Interviewer: The target is flavodoxin from Desulfovibrionaceae.

Target sequence: MLILYFSHSGNTRKVAERIHSRVDGDIIELKTVTPYPRDYDTVVDQAQREQNSNARPQVATEISNLDAYRTVFIGFPNWWSGMPMPFFTLLEKYDLGDKTVVPFCTHGGGRFGHSLRDLKSLCPHARILEGFEVSGSRASRAQNDMDVWLRKLGLLAG

Starting minibinder: MNPFEALAEEFGIPDPRELFREIRKAVFFDPANDGEGERKLERVARRFGMDSVLEVKAAVEPEARR

In silico complex, binder last:
């Protein structure tokens, strides 16, 4: 399995790392060529502009052996009801085909927003499973709910 | 007091347009650290018997357009 995620504030990274500790597979962080600013309000504004202009920020991350994975976790923060635009860049470059896709998201209260619709459009032949969403402020306390979710999907060993 | 007025008090923002901008940010953007905006929305949700922060945002949206 592959765990592929983007994180700016660290909330999504915490969830991704916990999933990685509970499943067998590799973990890859999506990195942009130009890093997002550290300032929160600056990123909020930049993310909105990118979404409104349908931008494709350049991605530095390379996935050299995507065909080796049958199941791919896709993790992201909710940015204005959607995935951060770098995920559009990545998923337009790397065709997931008919792989199993397992989404997860951290958010402020908007859960997945429209991100699952966008993911389905980017990966039209993928088998998208039930996703996991958690408030970013509660990400460090989500272990039990995450284990229930992974067990329900048959991905948790023990 | 209505949910919009309660949120103005919680955020300390009396201007309707500025308040709604902060509410949208708190709902539609993953928080940086402690989720302060989210907690303010949750307190108002509990006060007015609403099930989620999305319901609070929906309840105040007409006021923000005025």
């Amino acid at each position: 399995m592959l765990i592929l995620y983007f994180s700016h504030s660290g909330n999504t990274r915490k969830v991704a790392e916990r999933i990685h500790s509970r499943v067998d597979g590799d973990i890859i962080e999506l990195k942009t060529v130009t890093p997002y600013p550290r300032d929160y309000d600056t990123v909020v504004d930049q993310a909105q502009r990118e979404q409104n202009s349908n931008a494709r920020p350049q991605v530095a991350t390379e996935i050299s052996n995507l065909d080796a994975y049958r199941t791919v976790f896709i993790g992201f923060p909710n940015w204005w009801s959607g995935m951060p635009m770098p995920f559009f860049t990545l998923l337009e470059k790397y065709d997931l085909g008919d792989k199993t896709v397992v989404p997860f998201c951290t958010h402020g209260g908007g859960r997945f927003g429209h991100s699952l619709r966008d993911l389905k459009s980017l990966c039209p032949h993928a088998r998208i499973l039930e996703g996991f969403e958690v408030s970013g402020s509660r990400a460090s306390r989500a272990q039990n709910d995450m284990d229930v979710w992974l067990r329900k999907l048959g991905l948790l060993a023990g | 007091m209505n949910p919009f007025e309660a949120l103005a008090e919680e955020f300390g923002i009396p201007d309707p347009r500025e308040l709604f901008r902060e509410i949208r940010k708190a709902v539609f953007f993953d928080p940086a650290n402690d989720g302060e905006g989210e907690r303010k929305l949750e307190r108002v949700a509990r006060r007015f018997g609403m099930d989620s922060v999305l319901e609070v945002k929906a309840a105040v949206e007409p006021e923000a357009r005025r």

Designer: Every structure and binding outcome here is a prediction from a modelled interface, not a measurement.

Interviewer: The binder's Pro31, in a loop, packs on target Gly136 and hydrogen-bonds through its backbone to Ser9 and Asn11. Is the P31S variant predicted to bind more tightly than the starting design?

Designer: No, predicted binding is weaker, and the model cannot place the variant reliably. Proline's ring restricts the backbone, so it may hold this loop in a shape that serine does not maintain.

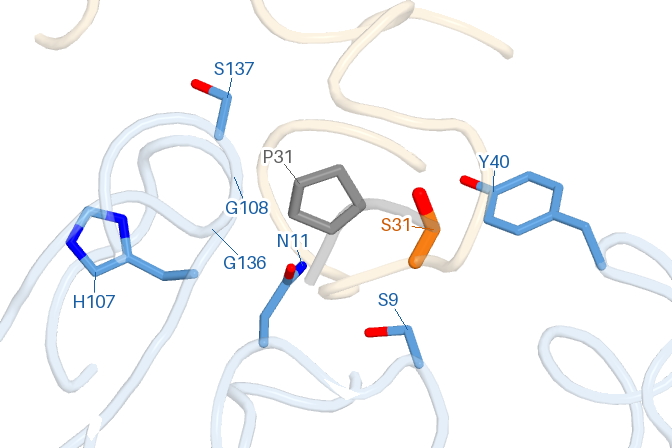
P31S near target Ser9, Asn11 and Gly136, with the old side chain gray, the new one orange and target residues blue. Each close-up shows one of several predicted models, with close polar atoms joined by dashes; some don't hold up in repeat predictions, and the text doesn't count them.

Interviewer: In that loop, Phe29 packs on target Tyr40, Val43, Val44, Ala47, Trp79 and Trp80, while Leu54, in the binder's fourth helix, grazes target Gly109 and Gly110. Does F29L/L54A make a better binder in the model?

Designer: No, a worse one, with no dependable pose. Branched leucine may fit that hydrophobic pocket poorly, but the shortening at position 54 could also contribute.

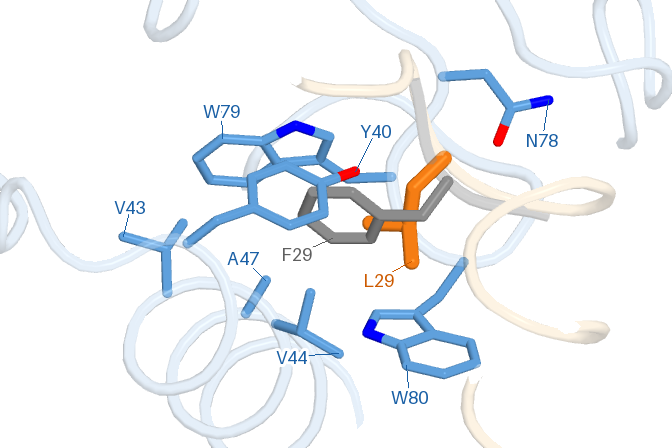
F29L beside target Tyr40, Val44, Trp79 and Trp80.

Interviewer: F28Q/F29M/S52N changes that pocket residue too. Phe28, ending the binder's second helix, packs on target Trp80 and shares a backbone hydrogen bond with it; loop residue Ser52 has no steady contact. Is this a weaker or stronger predicted partner?

Designer: Far stronger, it appears, and it becomes the running best. Gln28 keeps the Trp80 contacts and adds side-chain and backbone hydrogen bonds to target Ser81. Met29 packs on target Val44, Trp79 and Trp80 and gains a backbone bond to Gly108, while Asn52 brushes target Arg111. A polar amide beside a flexible hydrophobic chain may seat the loop better, though no single mutation can take the credit.

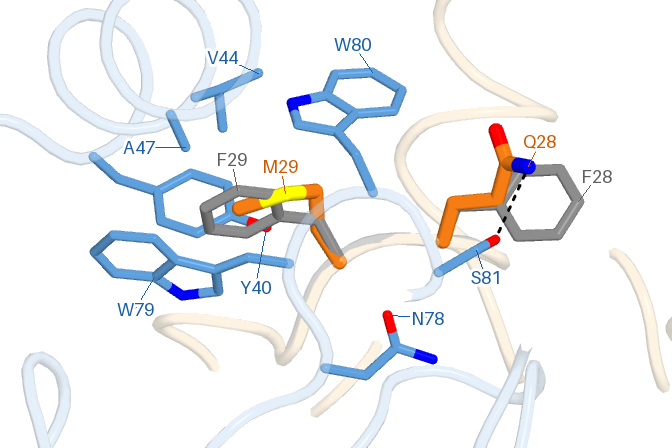
F28Q and F29M among target Val44, Trp79, Trp80 and Ser81.

Interviewer: Next to these, the binder's Asp30 hydrogen-bonds to target Ser9, Asn11, Thr106 and the His107 backbone, packs on Pro77, and bonds through its own backbone to Tyr40 and Asn78. Changing it along with Gln28, how does Q28E/D30Y look for predicted binding?

Designer: Poor; it deteriorates sharply. Glu28 keeps glutamine's contacts. Tyr30 packs on target Asn11, Thr106, His107 and Gly136, but aspartate's side-chain hydrogen bonds are gone, as is Met29's bond to target Gly108. This polar site probably prefers a compact hydrogen-bond acceptor, although Glu28's charge may also cost something.

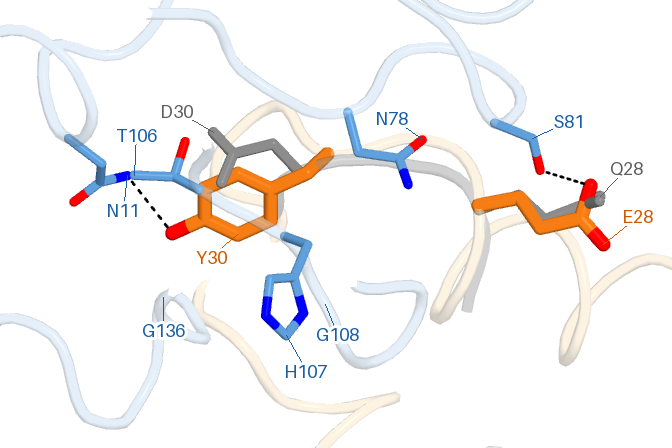
Q28E and D30Y near target Asn11, Ser81, Thr106 and His107.

Interviewer: Suppose Q28H/P31V were introduced, replacing the glutamine at target Trp80 and Ser81 and the proline against target Gly136. What would happen to predicted binding?

Designer: It would probably weaken greatly, and no clear docking emerges. Histidine may not reproduce glutamine's bonding geometry, and valine lacks proline's constraint.

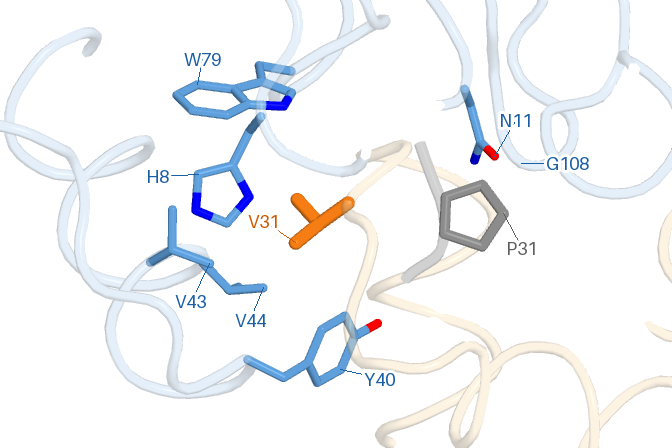
P31V near target Asn11, Tyr40 and Gly108.

Interviewer: P31T/E42T changes that proline and Glu42, which forms a salt bridge from the binder's third helix to target Arg138. How would you describe the predicted impact?

Designer: Strongly negative, most likely, with the placement uncertain. Threonine supplies neither a ring at 31 nor a charge at 42, and either loss could matter.

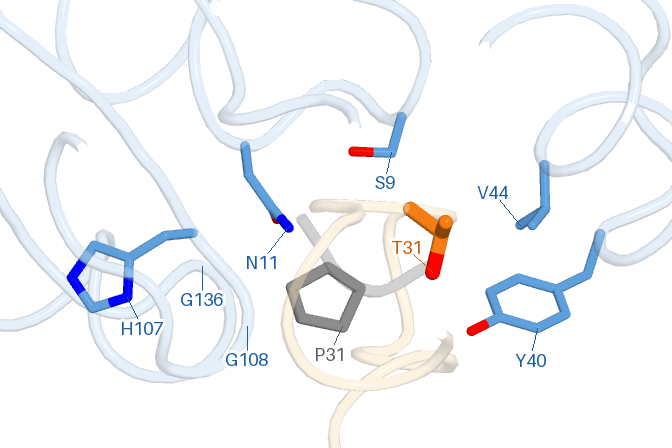
P31T near target Ser9, Asn11 and Gly136.

Interviewer: The binder's Arg24, in the second helix, packs on target Trp80, as Gln28 does. Glu38, in the third, packs on target Gly108, hydrogen-bonds to Ser135 and pairs with Arg138. Is R24L/Q28E/E38H expected to bind more tightly than the running best?

Designer: No, predicted binding is much weaker, without a trustworthy pose. Removing an acid beside target Arg138 is one plausible cause, but the mutations cannot be separated.

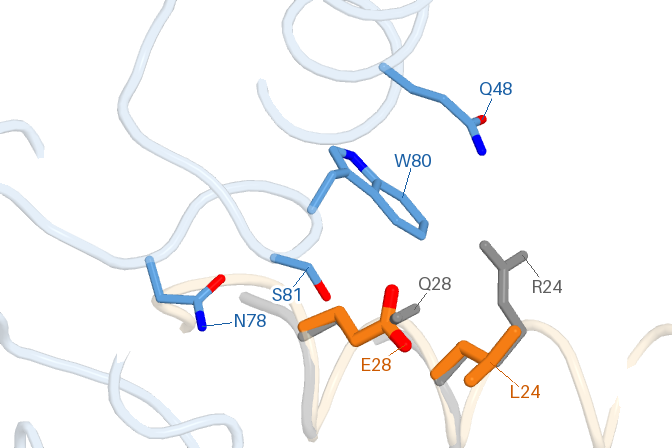
R24L and Q28E near target Gln48, Trp80 and Ser81.

Interviewer: The binder's Arg24 and Met29 both lean on target Trp80, and Leu54 lightly touches target Gly109 and Gly110. Does R24D/M29I/L54G make a better predicted binder?

Designer: No, a far worse one, whose position is unresolved. Branched isoleucine may not follow methionine's path into the pocket, and aspartate and glycine could both destabilize their helices.

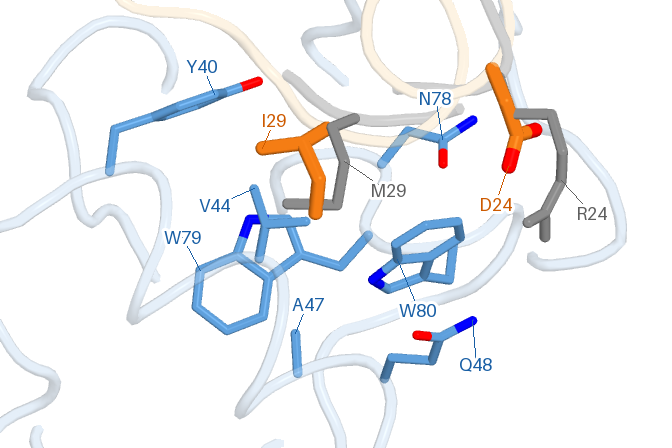
R24D and M29I near target Val44, Gln48, Trp79 and Trp80.

Interviewer: Val27, in the binder's second helix, shares a backbone hydrogen bond with target Gly110, and Glu42 pairs with target Arg138. Is V27I/E42I a weaker or stronger partner in the model?

Designer: Much weaker, it appears, and it finds no convincing fit. Isoleucine cannot form the salt bridge at 42, and extra bulk at 27 might crowd the target's glycine-rich loop.

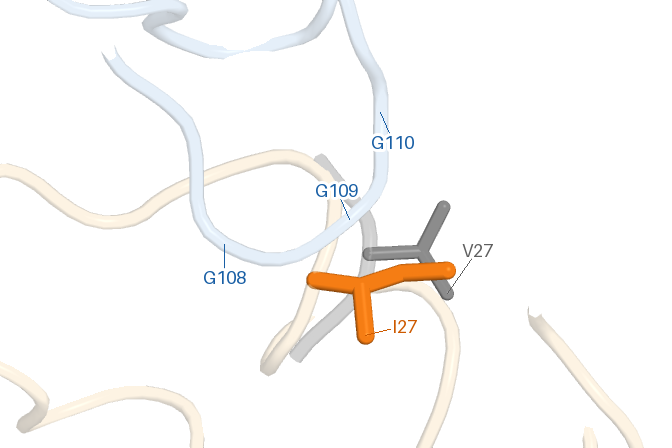
V27I beside target Gly108, Gly109 and Gly110.

Interviewer: R24Y/M29S/D30S replaces the arginine on target Trp80, the methionine in the pocket and the aspartate bonded to target Asn11 and Thr106. How does it look for predicted binding?

Designer: Very poor; binding deteriorates in the model and the pose is unreliable. The serines probably give up both hydrophobic filling and the carboxylate's bonds. Tyrosine's share is unknown.

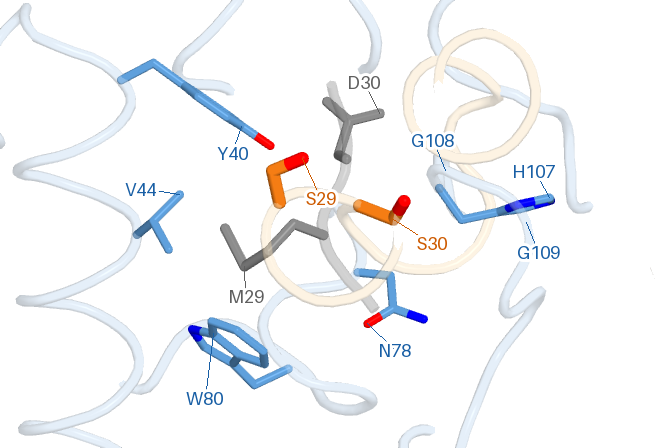
M29S and D30S, laid onto the earlier design's pose, near target Tyr40, Val44, Trp80 and His107.

Interviewer: Suppose D30L/P31S were introduced, changing the neighbouring binder residues that both bond to target Ser9 and Asn11. What would the prediction be?

Designer: Binding would probably weaken a great deal, with no settled arrangement. Leucine's side chain cannot hydrogen-bond, and P31S alone was already unfavorable in the starting design.

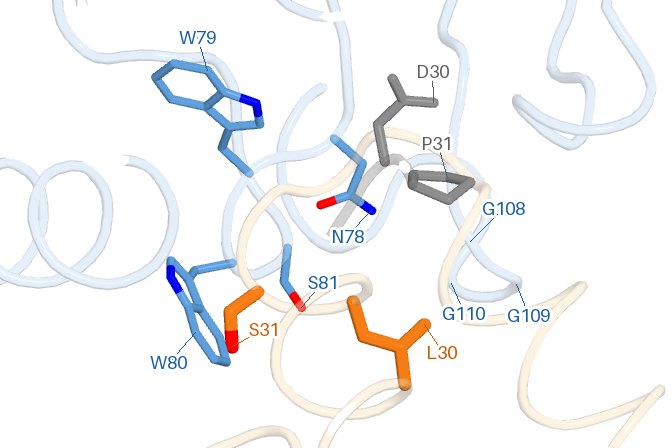
D30L and P31S, laid onto the earlier design's pose, near target Asn78, Trp79, Trp80 and Gly108.

Interviewer: Phe20, in the binder's second helix, makes no steady contact with the target. How would you describe the predicted impact of F20W?

Designer: Positive, most likely, and it joins the running best. Trp20 has no steady contact either, while Arg24 loses its packing on target Trp80 and Pro31 its bond to target Ser9. The contacts don't explain the gain; perhaps the larger ring improves packing within the binder.

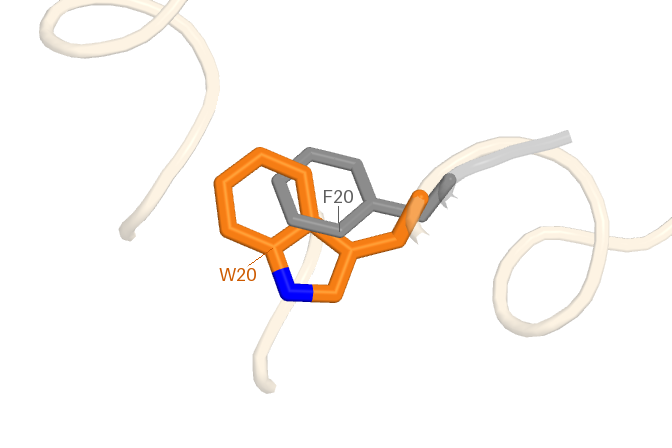
F20W, with no target residue close enough to be drawn.

Interviewer: Its neighbour Arg21 forms a salt bridge with target Asp45. Is R21Y predicted to bind more tightly than the running best?

Designer: No, predicted binding is far weaker, and the model is unsure where the variant sits. Losing the charge pair may be the cost in this sequence.

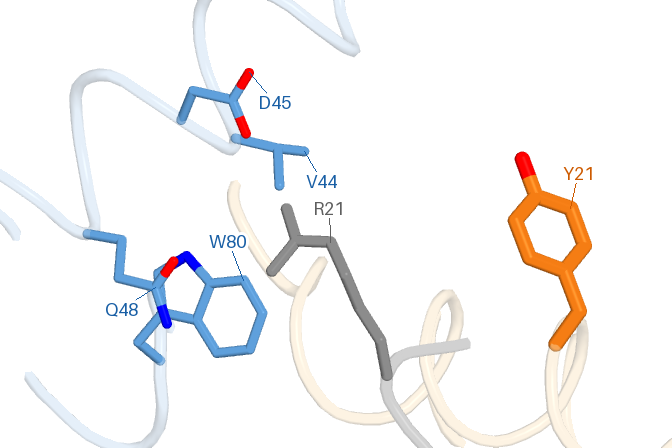
R21Y, laid onto the earlier design's pose, near target Val44, Asp45, Gln48 and Trp80.

Interviewer: R21Y/D51R replaces the same arginine and also Asp51, a binder loop residue with no steady target contact. Does that make a better predicted binder?

Designer: Yes, it does, and both mutations carry forward. Tyr21 hydrogen-bonds to target Asp45 and packs on Trp80, which the binder's Lys25 now also touches. Since R21Y alone fared badly, D51R makes the difference in this pairing, yet Arg51 has no steady contact. It might act by offsetting the lost positive charge, but the contacts cannot show that.

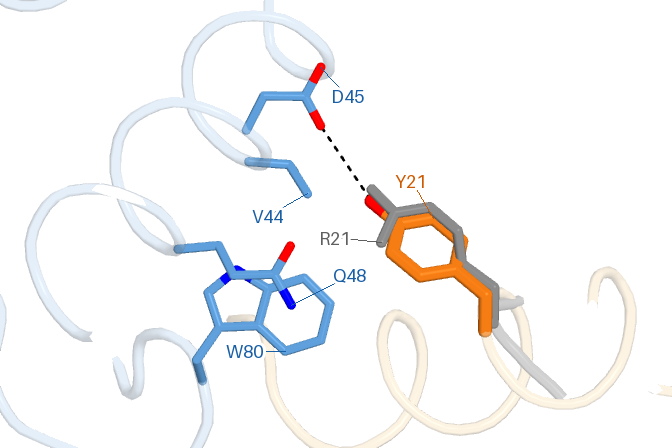
R21Y beside target Val44, Asp45, Gln48 and Trp80.

Interviewer: Two binder loop residues, Gly35 and Asn52, just skim target Ser137 and Arg111, respectively. Is G35D/N52S a weaker or stronger predicted partner?

Designer: Far weaker, it appears, with no secure placement. Such faint contacts explain little. Glycine may allow a turn that aspartate strains, or Asn52 may matter more than it seems.

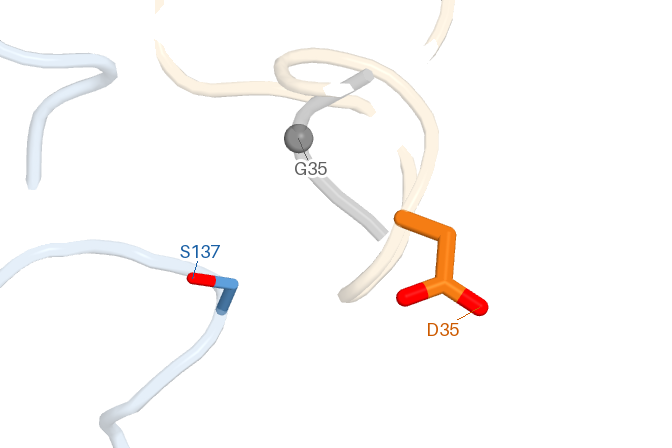
G35D beside target Ser137.

Interviewer: The binder's Val27 bonds to target Gly110, Asp30 to Asn11 and Thr106, and Asp34, in the loop, only grazes Ser137. How does V27F/D30S/D34Q look in the model?

Designer: Poor; predicted binding deteriorates badly and the docking is ambiguous. Every variant that replaces Asp30 has lost ground, though always with other mutations present. Here phenylalanine might also crowd the target's glycines.

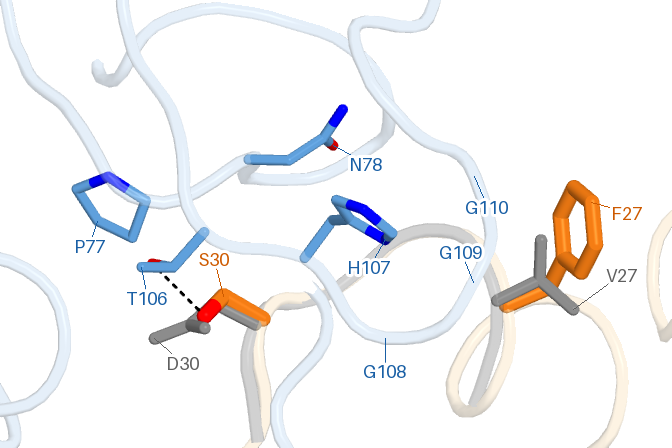
V27F and D30S near target Thr106, His107, Gly109 and Gly110.

Interviewer: Gln28 holds target Trp80 and Ser81. In the binder's fourth helix, Val53 packs on target Gly109, and Leu54 now packs on Gly110 and Arg111. Suppose Q28T/V53Y/L54A were introduced. What would happen to predicted binding?

Designer: It would probably weaken severely, leaving no credible pose. Threonine may be too short to reach target Ser81, while tyrosine and alanine could spoil the helix's fit.

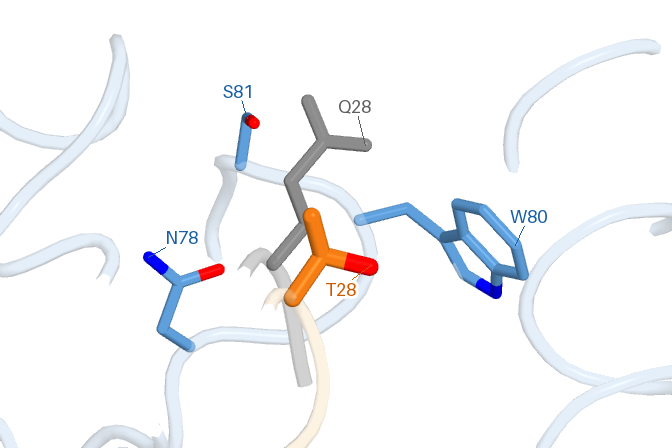
Q28T near target Asn78, Trp80 and Ser81.

Interviewer: Tyr21 contacts target Asp45 and Trp80. Arg39, in the binder's third helix, hydrogen-bonds to target Ser137 but lies near the like-charged Arg138. How would you describe the predicted impact of Y21M/R39E?

Designer: Heavily negative, most likely, with the pose in doubt. An acid near target Arg138 sounds attractive, but the bond to Ser137 may be lost, and methionine lacks tyrosine's hydroxyl for Asp45. Either could be responsible.

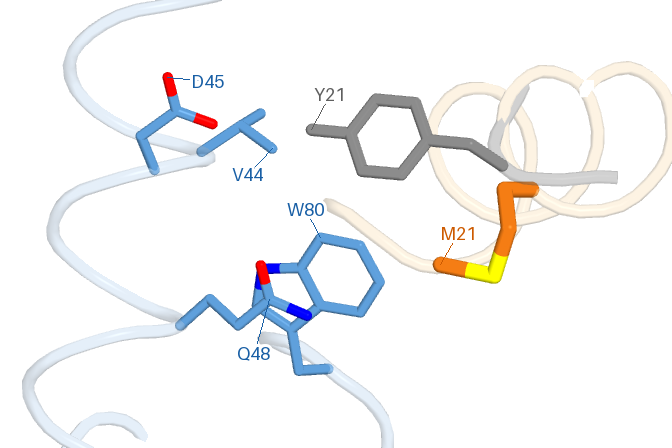
Y21M near target Val44, Asp45, Gln48 and Trp80.

Interviewer: The binder's Leu54 rests on target Gly110 and Arg111. Is L54G expected to bind more tightly than the running best?

Designer: No, predicted binding is weaker. Gly54 makes no steady contact. This mutation stands alone, so leucine does appear to contribute, probably through packing, helix stability or both.

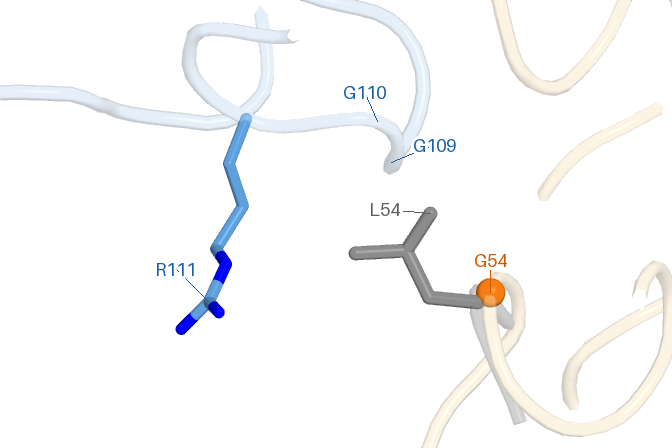
L54G beside target Gly109, Gly110 and Arg111.

Interviewer: Which design comes out best overall?

Designer: The one carrying F20W/R21Y/F28Q/F29M/D51R/S52N. Its modelled interface is confident, and it is predicted to bind far better than the start.

Final sequence: MNPFEALAEEFGIPDPRELWYEIRKAVQMDPANDGEGERKLERVARRFGMRNVLEVKAAVEPEARR

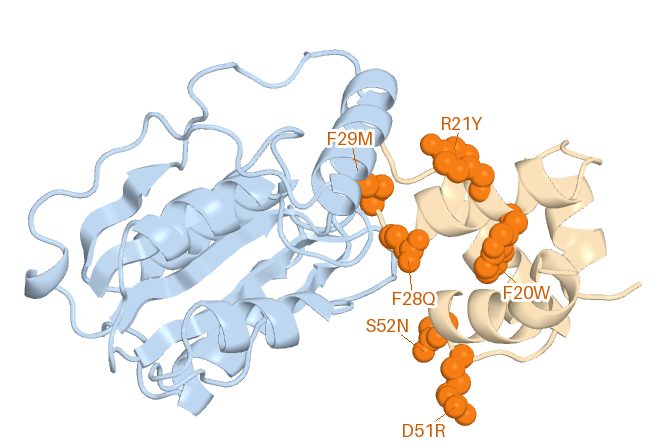
The whole final complex, with the target pale blue, the binder pale orange and side chains that differ from the start as orange spheres.

Interviewer: What does this target want from a binder?

Designer: The predictions favor an interface centred on binder positions 27 to 32. They favor a compact valine at 27 beside target Gly110, glutamine at 28 for Trp80 and Ser81, and flexible, hydrophobic methionine at 29 against Val44, Trp79 and Trp80. Aspartate at 30 supplies hydrogen bonds to target Asn11, Thr106 and His107, proline at 31 probably shapes the loop, and Ala32 rests on target Tyr40.

Around that centre, the favored design pairs binder Lys25 with target Asp41, and binder Glu38 and Glu42 with target Arg138. Its Val53 and Leu54 lay hydrophobic side chains on the target's Gly109 to Arg111 stretch. Tryptophan at 20 helps without steady contact, and tyrosine at 21 is favored only alongside Arg51.

The predictions argue against replacing Pro31 or trimming Leu54 to glycine. More tentatively, since those mutations came in groups, they discourage replacing Asp30, branched or small residues at 29, extra bulk at 27 and removing the acids that face target Arg138.